# Editing an antibody against a flavin reductase family protein

The target is a flavin reductase family protein from Alphaproteobacteria.

Target sequence: MATKHLLEMEPVDPLMFRNVMGTFATGVAVVTSVADGVDHGMTMNALTSVSLEPCMLLICPRRGSATGRAISESGHFVVNILTSDQNDLSSQFMGNFEDRFEGVDVESSYAGPMLAGALAHIGCRVSNIHTAGDHDIVLAEALFCNGSEGSPLLFFKGGLGGFAPEGATGSDVGWSKAPRRAGATGVAKF

Starting antibody Fv, numbered sequentially along each chain: VH: QVQLQQSGPELVRPGASVKISCKASGYSFKHHEMNWVKQRPGQGLEWIGWIFPGSDTTKYNEKFKGKATLTVDKSSSTAFMQLSSLTSEDSAVYFCATRNARNKEYWGQGTTVTVSS VL: DIVMTQAAFSNPVTLGTSASISCRSSKSLLGKNQIIYFYWYLQRPGQSPQLLIYRVSKRQSGVPDRFSGSGSGTDFALRISRVEAEDVGVYYCGQDLGTKLTFGTGTKLELK

A model of the two together, with the target as the first chain:
């Protein structure tokens, strides 16, 4: 009854929207790039897969961020998916530090610096950039990726945490060994 | 000190195959594309293709599909190019090359392939 | 496929004077990400190619400032001020829009 009346007059409150979106648990990444010989990076969780043919993802940096500008200038970036042991690294790439890379071990790549010890790395070439409100949508093709053993750093309701599976060998609840058809899983969920 | 060291000159007969190598050192081999480039005597540069060693993903110039096959051995940081069904048109110097995120490029010294009867 | 066209020879130049080398692409090299994927290379006699200029106008480290690149869309130029003996060789333009690299036909720079 009241739902029909509410559709029309008021935009969603930004604080309520952020709180509701926070119930959608995500991993945490640091996105890195190089522009004019300078390394840039920022922590974000605004990341999703887009396509498997070709392999594509998107990220949503805040408009005007230094890292977002470096990505636009260079045309590449690395997604560094963090482990649960990398909370300090997550914080370092959120702050207003003069040098976010101080004390950070990196490995070089075509797409920029790769943060040592990350759960996974995805090297990307930017294909398109769209402005959307106070963020950009950066669509990119994955050129390389790798993964490691470990537990992810998770973001939920404004807090950081780790993944704690049930039981010794993980949870059996909700998982299936049923064969997958190629078309049925054509778009990965992250 | 990035270095790309290519295998030595090859003298081969028409119709044969040849496999030349490019050993990389001084950088993260798996995470940089390796390009191959052909140069016939007194002629310009032709891009053959590239390979990303970490994923074995390749892209070829259409002209060289079926002629060239790009592979890697990650454990030795070595890229390979095999040329098949050789003709005199395949007599050339072949280069490997890579580029990093700061647009610094490194080229091998070249491998001369001579196809003669 | 993108075709890159250059004249085979520049006008012979005197040491210390300027030279200009042109390159034309068969289509625009401006990516949807607003990057122009255009490069200049020098191959000196008996040597491997060397990257001089990337992204139209940016000099590679160690490349003297007498080398400058310009252009847009489909038409590009490399200017060499105060030509030196070490600048002799063949100059190639290159592009990698769409991750397929192509080279121009090459322009030989000669001294008078």
């Amino acid at each position: 009854m009241a739902t029909k009346h509410l559709l029309e007059m008021e935009p969603v409150d930004p604080l309520m929207f952020r709180n509701v979106m926070g119930t959608f648990a995500t991993g945490v990444a640091v996105v890195t790039s190089v522009a004019d010989g300078v390394d840039h990076g920022m922590t974000m969780n605004a990341l999703t897969s887009v396509s498997l043919e070709p392999c594509m993802l998107l990220i949503c940096p805040r408009r005007g961020s230094a890292t977002g500008r470096a990505i636009s200038e260079s045309g590449h970036f690395v997604v560094n998916i963090l482990t649960s042991d990398q909370n300090d690294l997550s914080s370092q790439f959120m702050g207003n530090f003069e040098d976010r890379f101080e004390g950070v071990d990196v490995e070089s790549s075509y797409a920029g610096p790769m943060l040592a010890g990350a759960l996974a790395h995805i090297g990307c070439r930017v294909s398109n950039i769209h402005t959307a409100g106070d963020h950009d949508i950066v669509l990119a093709e994955a050129l390389f990726c790798n993964g490691s053993e470990g537990s992810p750093l998770l973001f939920f309701k404004g807090g950081l945490g780790g993944f704690a599976p049930e039981g010794a060998t993980g949870s059996d609840v909700g998982w299936s060994k049923a064969p997958r058809r190629a078309g049925a899983t054509g778009v990965a969920k992250f | 000190q990035v270095q790309l060291q290519q295998s030595g000159p090859e003298l081969v007969r028409p119709g044969a195959s040849v496999k030349i190598s490019c050993k990389a050192s001084g950088y993260s081999f798996k995470h940089h594309e390796m390009n191959w480039v052909k140069q016939r005597p007194g002629q310009g540069l032709e891009w053959i293709g590239w390979i990303f060693p970490g994923s074995d993903t390749t892209k070829y110039n259409e002209k060289f599909k079926g002629k060239a096959t790009l592979t890697v051995d990650k454990s030795s940081s070595t890229a390979f190019m095999q040329l098949s069904s050789l003709t005199s048109e395949d007599s050339a110097v072949y280069f490997c090359a890579t580029r990093n995120a700061r647009n610094k490029e490194y080229w091998g010294q070249g491998t001369t392939v001579t196809v003669s009867s | 496929d993108i075709v890159m066209t250059q004249a085979a020879f520049s006008n012979p130049v005197t040491l210390g004077t300027s030279a200009s080398i042109s390159c034309r692409s068969s289509k625009s090299l401006l990516g949807k990400n607003q990057i122009i994927y255009f490069y200049w290379y020098l191959q000196r006699p008996g040597q491997s190619p060397q990257l001089l200029i990337y992204r139209v106008s940016k000099r590679q480290s160690g490349v003297p400032d007498r080398f400058s690149g310009s252009g847009s869309g489909t038409d590009f130029a490399l200017r060499i001020s105060r030509v030196e003996a070490e600048d002799v060789g063949v100059y190639y333009c290159g592009q990698d829009l769409g991750t397929k690299l192509t080279f121009g036909t090459g322009t030989k720079l000669e001294l008078k």

All structures and binding changes here are computed predictions, and none has been confirmed by measurement.

## Trial 1

What happens if VL changes from Y to L at position 37, in CDR-L1? The edit is predicted to destabilize the complex severely. The tyrosine lies against target R125, whereas with leucine the antibody cannot be placed reliably on the target. Leucine is shorter and lacks both the ring and the hydroxyl, either of which may matter. The starting design remains the incumbent, the best so far.

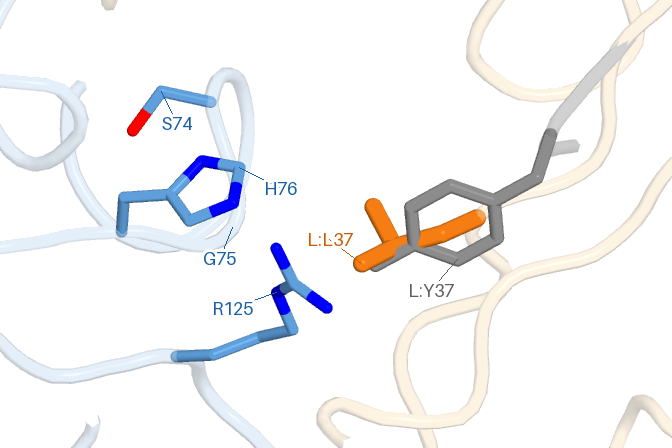
VL Y to L at position 37 near target S74, H76 and R125, with the old side chain gray, the new one orange and target residues blue. Here and below, any dashes link polar atoms that lie close in one sampled model; only those that persist from model to model count as bonds in the text.

## Trial 2

How does R to Y at position 102 of VH, in CDR-H3, fare? Predicted affinity increases. Arginine touches target V34 and forms a salt bridge with target D39. Tyrosine keeps the V34 contact, lies against target G37 and D39, and hydrogen-bonds to D39, although VH F52 loses touch with target Y110. The flat ring probably covers this patch better while its hydroxyl still satisfies the carboxylate. VH Y102 joins the incumbent.

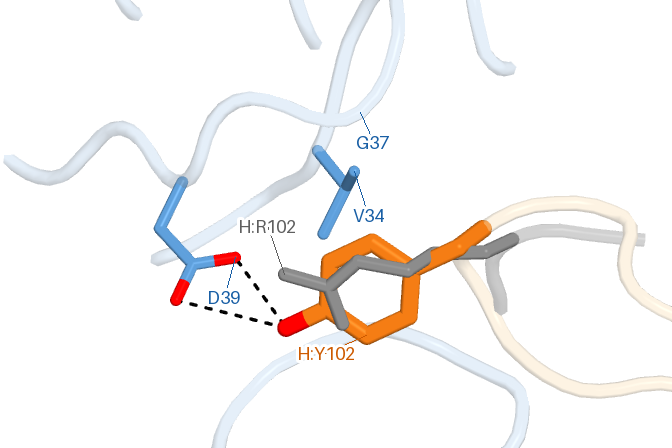
VH R to Y at position 102, with target V34, G37 and D39.

## Trial 3

Suppose VH takes R to E at position 99, in CDR-H3, while VL takes Y to A at position 37? This design is expected to be a much weaker binder. In the incumbent, VH R99 only grazes target Y110, and VL Y37 rests on target R125. After the edits, no dependable binding arrangement emerges. Losing the tyrosine could suffice, given trial 1, but the charge reversal may also contribute. Neither edit is kept.

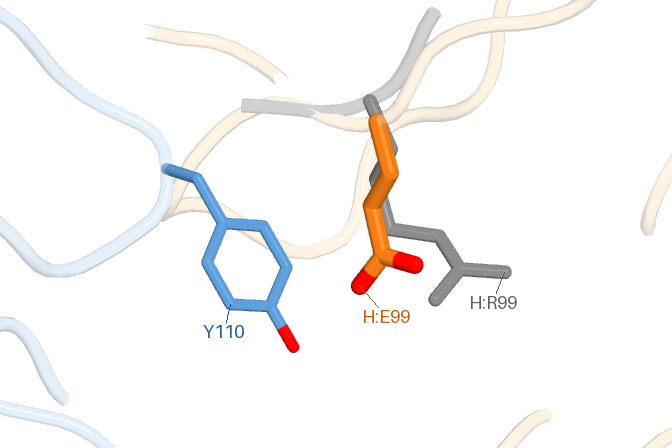
VH R to E at position 99, with target Y110.

## Trial 4

What about H to Y at position 31 of VH, in CDR-H1? The calculation favors it. Both residues touch target S109, M114 and F144, hydrogen-bond to target N146, and pair backbone to backbone with target Y110. Tyrosine trades a hydrogen bond to target E107 for close packing against it, while VH A101 loses contact with target V34. The larger ring may fill this site a little more fully. VH Y31 is carried forward.

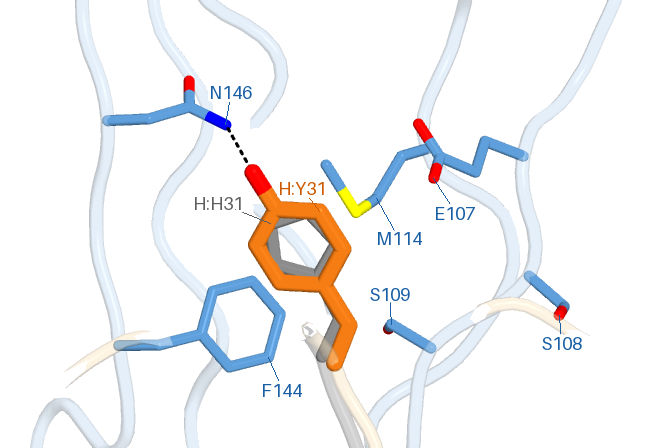
VH H to Y at position 31, with target E107, S109, M114, F144 and N146.

## Trial 5

What does N to S at position 33 of VL, in CDR-L1, do? Predicted affinity decreases. Asparagine touches target V126 and hydrogen-bonds to its backbone, and the shorter serine does the same with target S127 instead. Elsewhere, VL Y37 and D96 engage target R125 and VH A101 regains target V34, but VL R55 loses its bond to the backbone of target S74. These mixed changes offer no clear explanation. The incumbent stands.

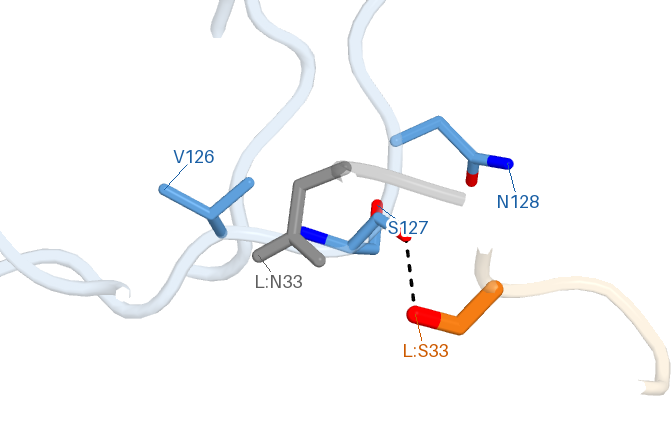
VL N to S at position 33, with target V126, S127 and N128 and the old binder overlaid on the new pose.

## Trial 6

And G to L at position 31 of VL, also in CDR-L1? The calculation disfavors the edit. Neither residue touches the target consistently. VL D96 gains a salt bridge with target R125, while VH Y102 no longer lies against target D39. Replacing glycine restricts the backbone, so any effect probably comes indirectly, through loop shape. The glycine stays.

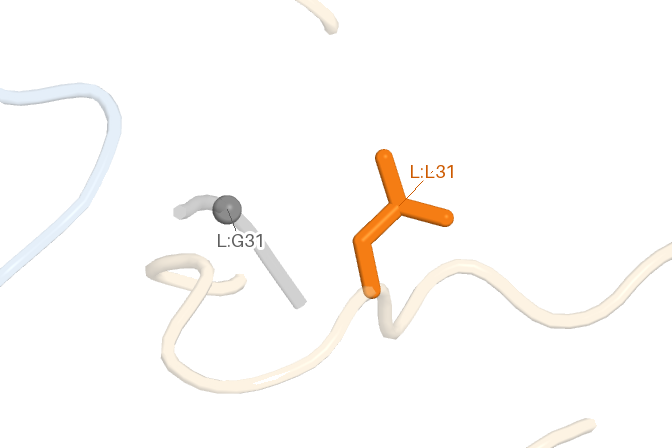
VL G to L at position 31, with the old binder overlaid on the new pose and no target residue near enough to draw.

## Trial 7

What if E to F at position 33 of VH, in CDR-H1, accompanies N to S at position 33 of VL? The pair is predicted to stabilize the complex. The glutamate has no lasting target contact, whereas phenylalanine meets the rings of target Y110 and F144. The serine again shifts to target S127. VH H32, R99 and A101 gain contacts along target S109 to A111, while VH Y31 lets go of target F144 and N146, and VH Y102 loses its packing against target D39.

Since the serine alone was disfavored on this same incumbent, the phenylalanine probably drives the gain, replacing a charge with a nonpolar surface beside aromatic residues. Both edits are carried forward.

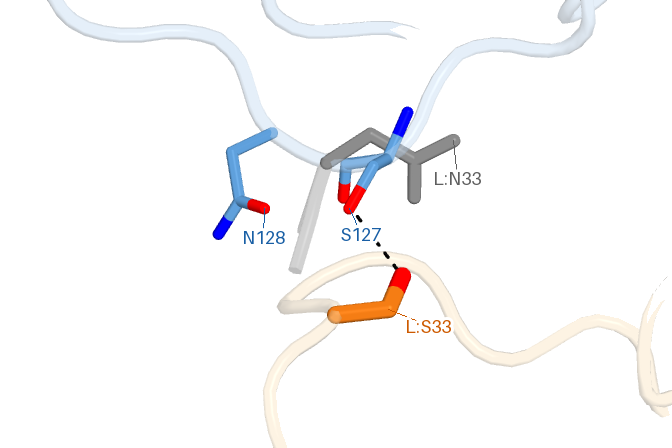
VL N to S at position 33, with target S127 and N128 and the old binder overlaid on the new pose.

## Trial 8

How does VH respond to Y to S at position 31 together with Y to K at position 102? A weaker binder is expected. Serine keeps target S109 and the backbone pairing with target Y110, and hydrogen-bonds to target E107, but no longer reaches target M114. Lysine still touches target V34 and G37, yet loses the hydrogen bond to target D39 despite its complementary charge. Either loss could be responsible, and both tyrosines stay.

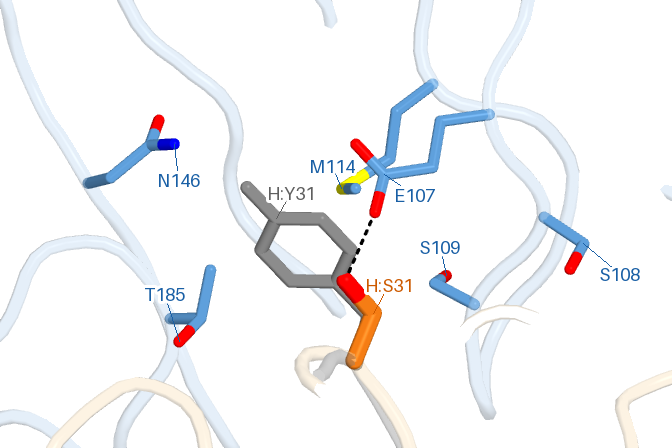
VH Y to S at position 31, with target E107, S109 and M114.

## Trial 9

What follows from A to H at position 101 of VH, in CDR-H3? The edit is predicted to destabilize the complex. Alanine touches target V34 and A111 and pairs with the backbone of target Y110. Histidine keeps all this, adds packing against target Y110 and G112, and hydrogen-bonds to the backbone of target S109. The added contacts do not explain the outcome, though burying a bulky polar ring may cost more than they return. Alanine is retained.

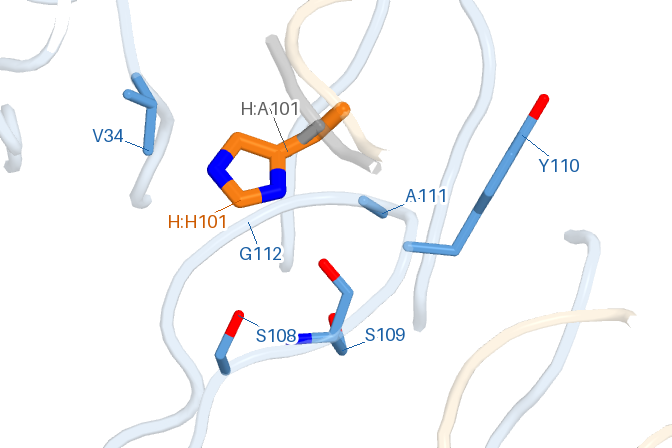
VH A to H at position 101, with target V34 and S108 through G112.

## Trial 10

Now Y to W at position 102 of VH: what changes? Predicted affinity falls. Tryptophan keeps target V34 and G37 and reaches target A35, but the hydrogen bond to target D39 disappears. VH F33 also loses target F144. A larger ring apparently cannot make up for tyrosine's well-placed hydroxyl, so the incumbent is unchanged.

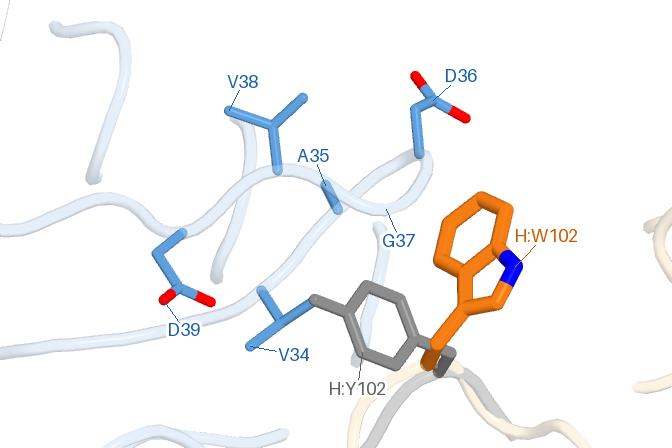
VH Y to W at position 102, with target V34 through D39.

## Trial 11

What comes of A to P at position 101 of VH, combined with S to N at position 33 of VL? Predicted affinity is about the same. Proline has no backbone NH to donate, and the pairing with target Y110 is lost, as is contact with target A111. It does nestle against target V34, S109, Y110 and G112. Asparagine returns to target V126, and VH Y31 regains target F144 and N146. The edits may each be neutral or may cancel, and neither is adopted.

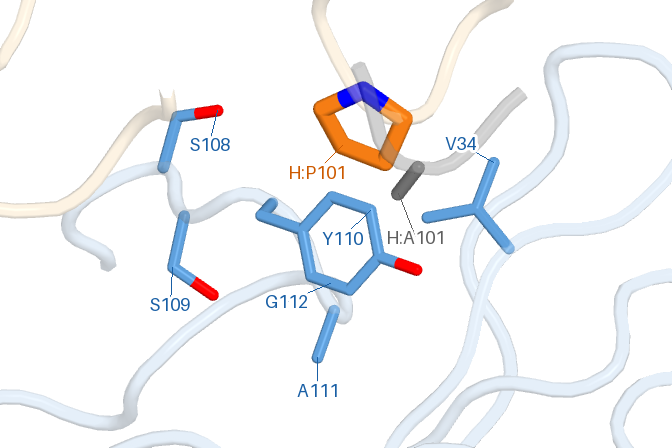
VH A to P at position 101, with target V34 and S108 through G112.

## Trial 12

Where does Y to H at position 31 of VH, restoring the starting residue, leave us? The calculation shows no clear preference. Histidine preserves the contacts with target E107, S109, M114 and Y110, and adds a hydrogen bond to E107. Tyrosine's advantage in trial 4 therefore seems to depend on its surroundings: in this incumbent, neither ring engages target F144 or N146. Tyrosine stays.

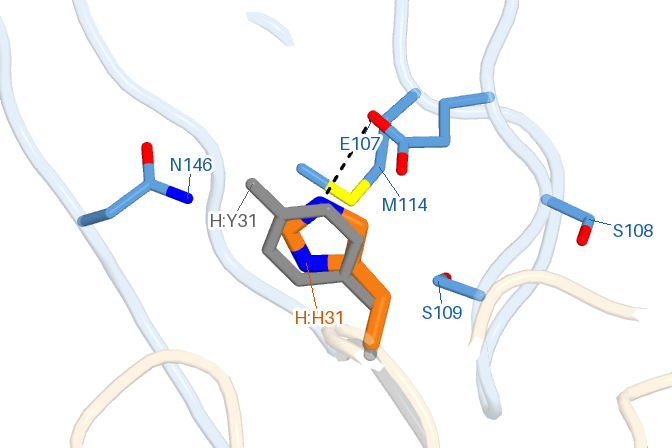
VH Y to H at position 31, with target E107, S109, M114 and N146.

## Trial 13

What is the effect in VH of F to Y at position 52, in CDR-H2, plus R to N at position 99? The pair is disfavored by the calculation. Position 52 still touches target F144, and position 99 still touches target Y110. VH N103 loses a hydrogen bond to the backbone of target S74, while VL Q34 gains one to that of target I129. The contacts reveal no clear cause and cannot separate the edits. Both are dropped.

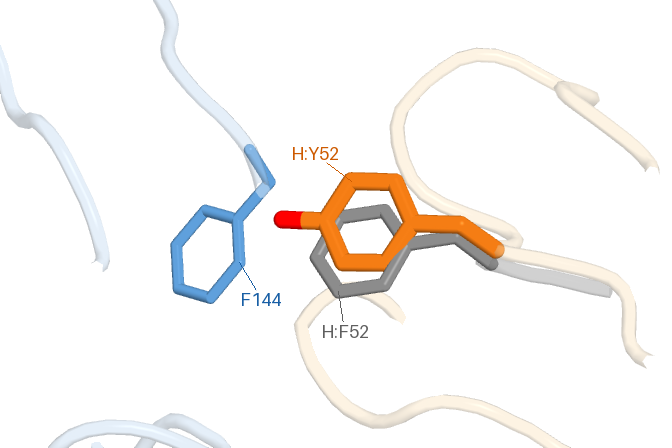
VH F to Y at position 52, with target F144.

## Trial 14

How does F to I at position 33 of VH compare? The complex is predicted to be about as stable as before. Isoleucine holds target Y110 but not F144. VH F52 and A101 move against Y110 as VH R99 leaves it, and VH H32 and N103 lose hydrogen bonds to the target backbone. This suggests that hydrophobic contact with Y110 matters more here than an aromatic ring as such. The incumbent keeps phenylalanine.

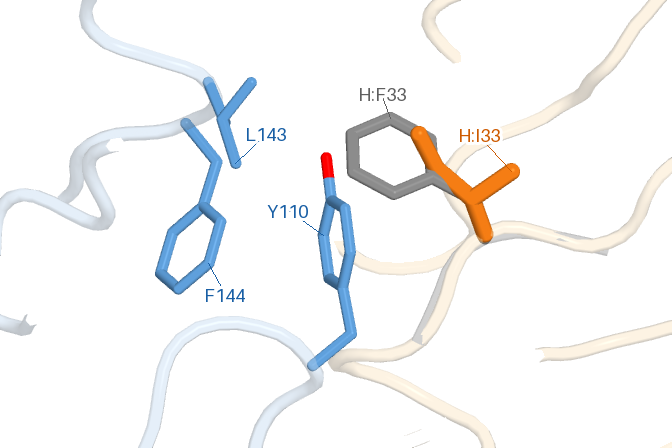
VH F to I at position 33, with target Y110, L143 and F144.

## Trial 15

What does G to L at position 31 of VL do on the present incumbent? This design is expected to be a stronger binder. Again, neither residue makes lasting contact with the target. VH F33, R99 and A101 lose contacts with target F144, Y110 and A111 respectively, so the contacts do not explain the gain. Since trial 6, the incumbent has acquired VH F33 and VL S33, and the latter, in the same loop, may alter how leucine is accommodated. The edit is kept.

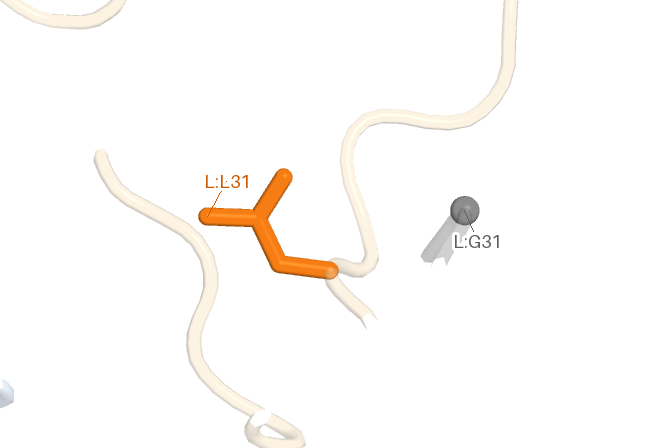
VL G to L at position 31, with the old binder overlaid on the new pose and no target residue within drawing range.

## The resulting design

The design from trial 15 is the best overall, with a confidently modelled interface and a predicted affinity far above that of the start. It carries Y31, F33 and Y102 in VH, and L31 and S33 in VL.

Final sequences: VH: QVQLQQSGPELVRPGASVKISCKASGYSFKYHFMNWVKQRPGQGLEWIGWIFPGSDTTKYNEKFKGKATLTVDKSSSTAFMQLSSLTSEDSAVYFCATRNAYNKEYWGQGTTVTVSS VL: DIVMTQAAFSNPVTLGTSASISCRSSKSLLLKSQIIYFYWYLQRPGQSPQLLIYRVSKRQSGVPDRFSGSGSGTDFALRISRVEAEDVGVYYCGQDLGTKLTFGTGTKLELK

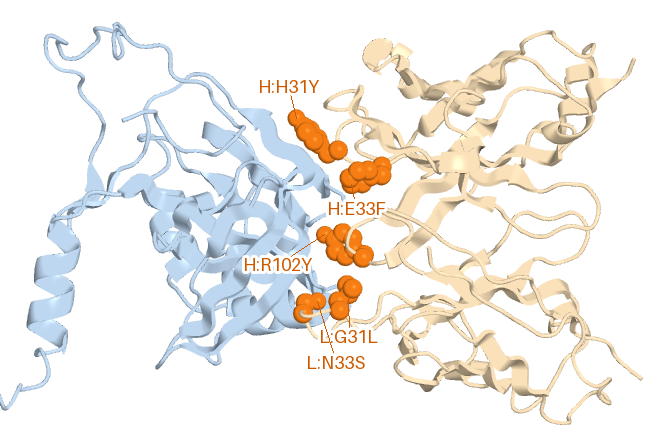
The whole final complex, with the target pale blue, the binder pale orange and side chains that differ from the start as orange spheres.

## What does this target want from a binder?

The predictions favor a CDR-H1 laid along target E107 to Y110, with VH S28 bonding to E107 and VH H32 resting beside it. VH position 31 suits a ring that reaches target M114, either tyrosine or, in the later setting, histidine. VH position 33 suits a hydrophobic side chain, phenylalanine or isoleucine, against target Y110, while VH F52 covers target F144.

In CDR-H3, the calculations prefer tyrosine at position 102, covering target V34 and G37 while hydrogen-bonding to D39. Arginine and tryptophan do less well there. At position 101, compact alanine is favored over histidine.

In VL, the predictions favor keeping Y37, which ends up bonding to the backbone of target S74 and touching target H76. Both designs that replace it are strongly disfavored. Salt bridges from VL K58 to target D36 and E73, and from VL D96 to target R125, complete the modelled interface, though no edit tests them. VL L31 is favored only in the design carrying VH F33 and VL S33, so avoid assuming that it transfers to other designs, or that extra contacts mean higher predicted affinity.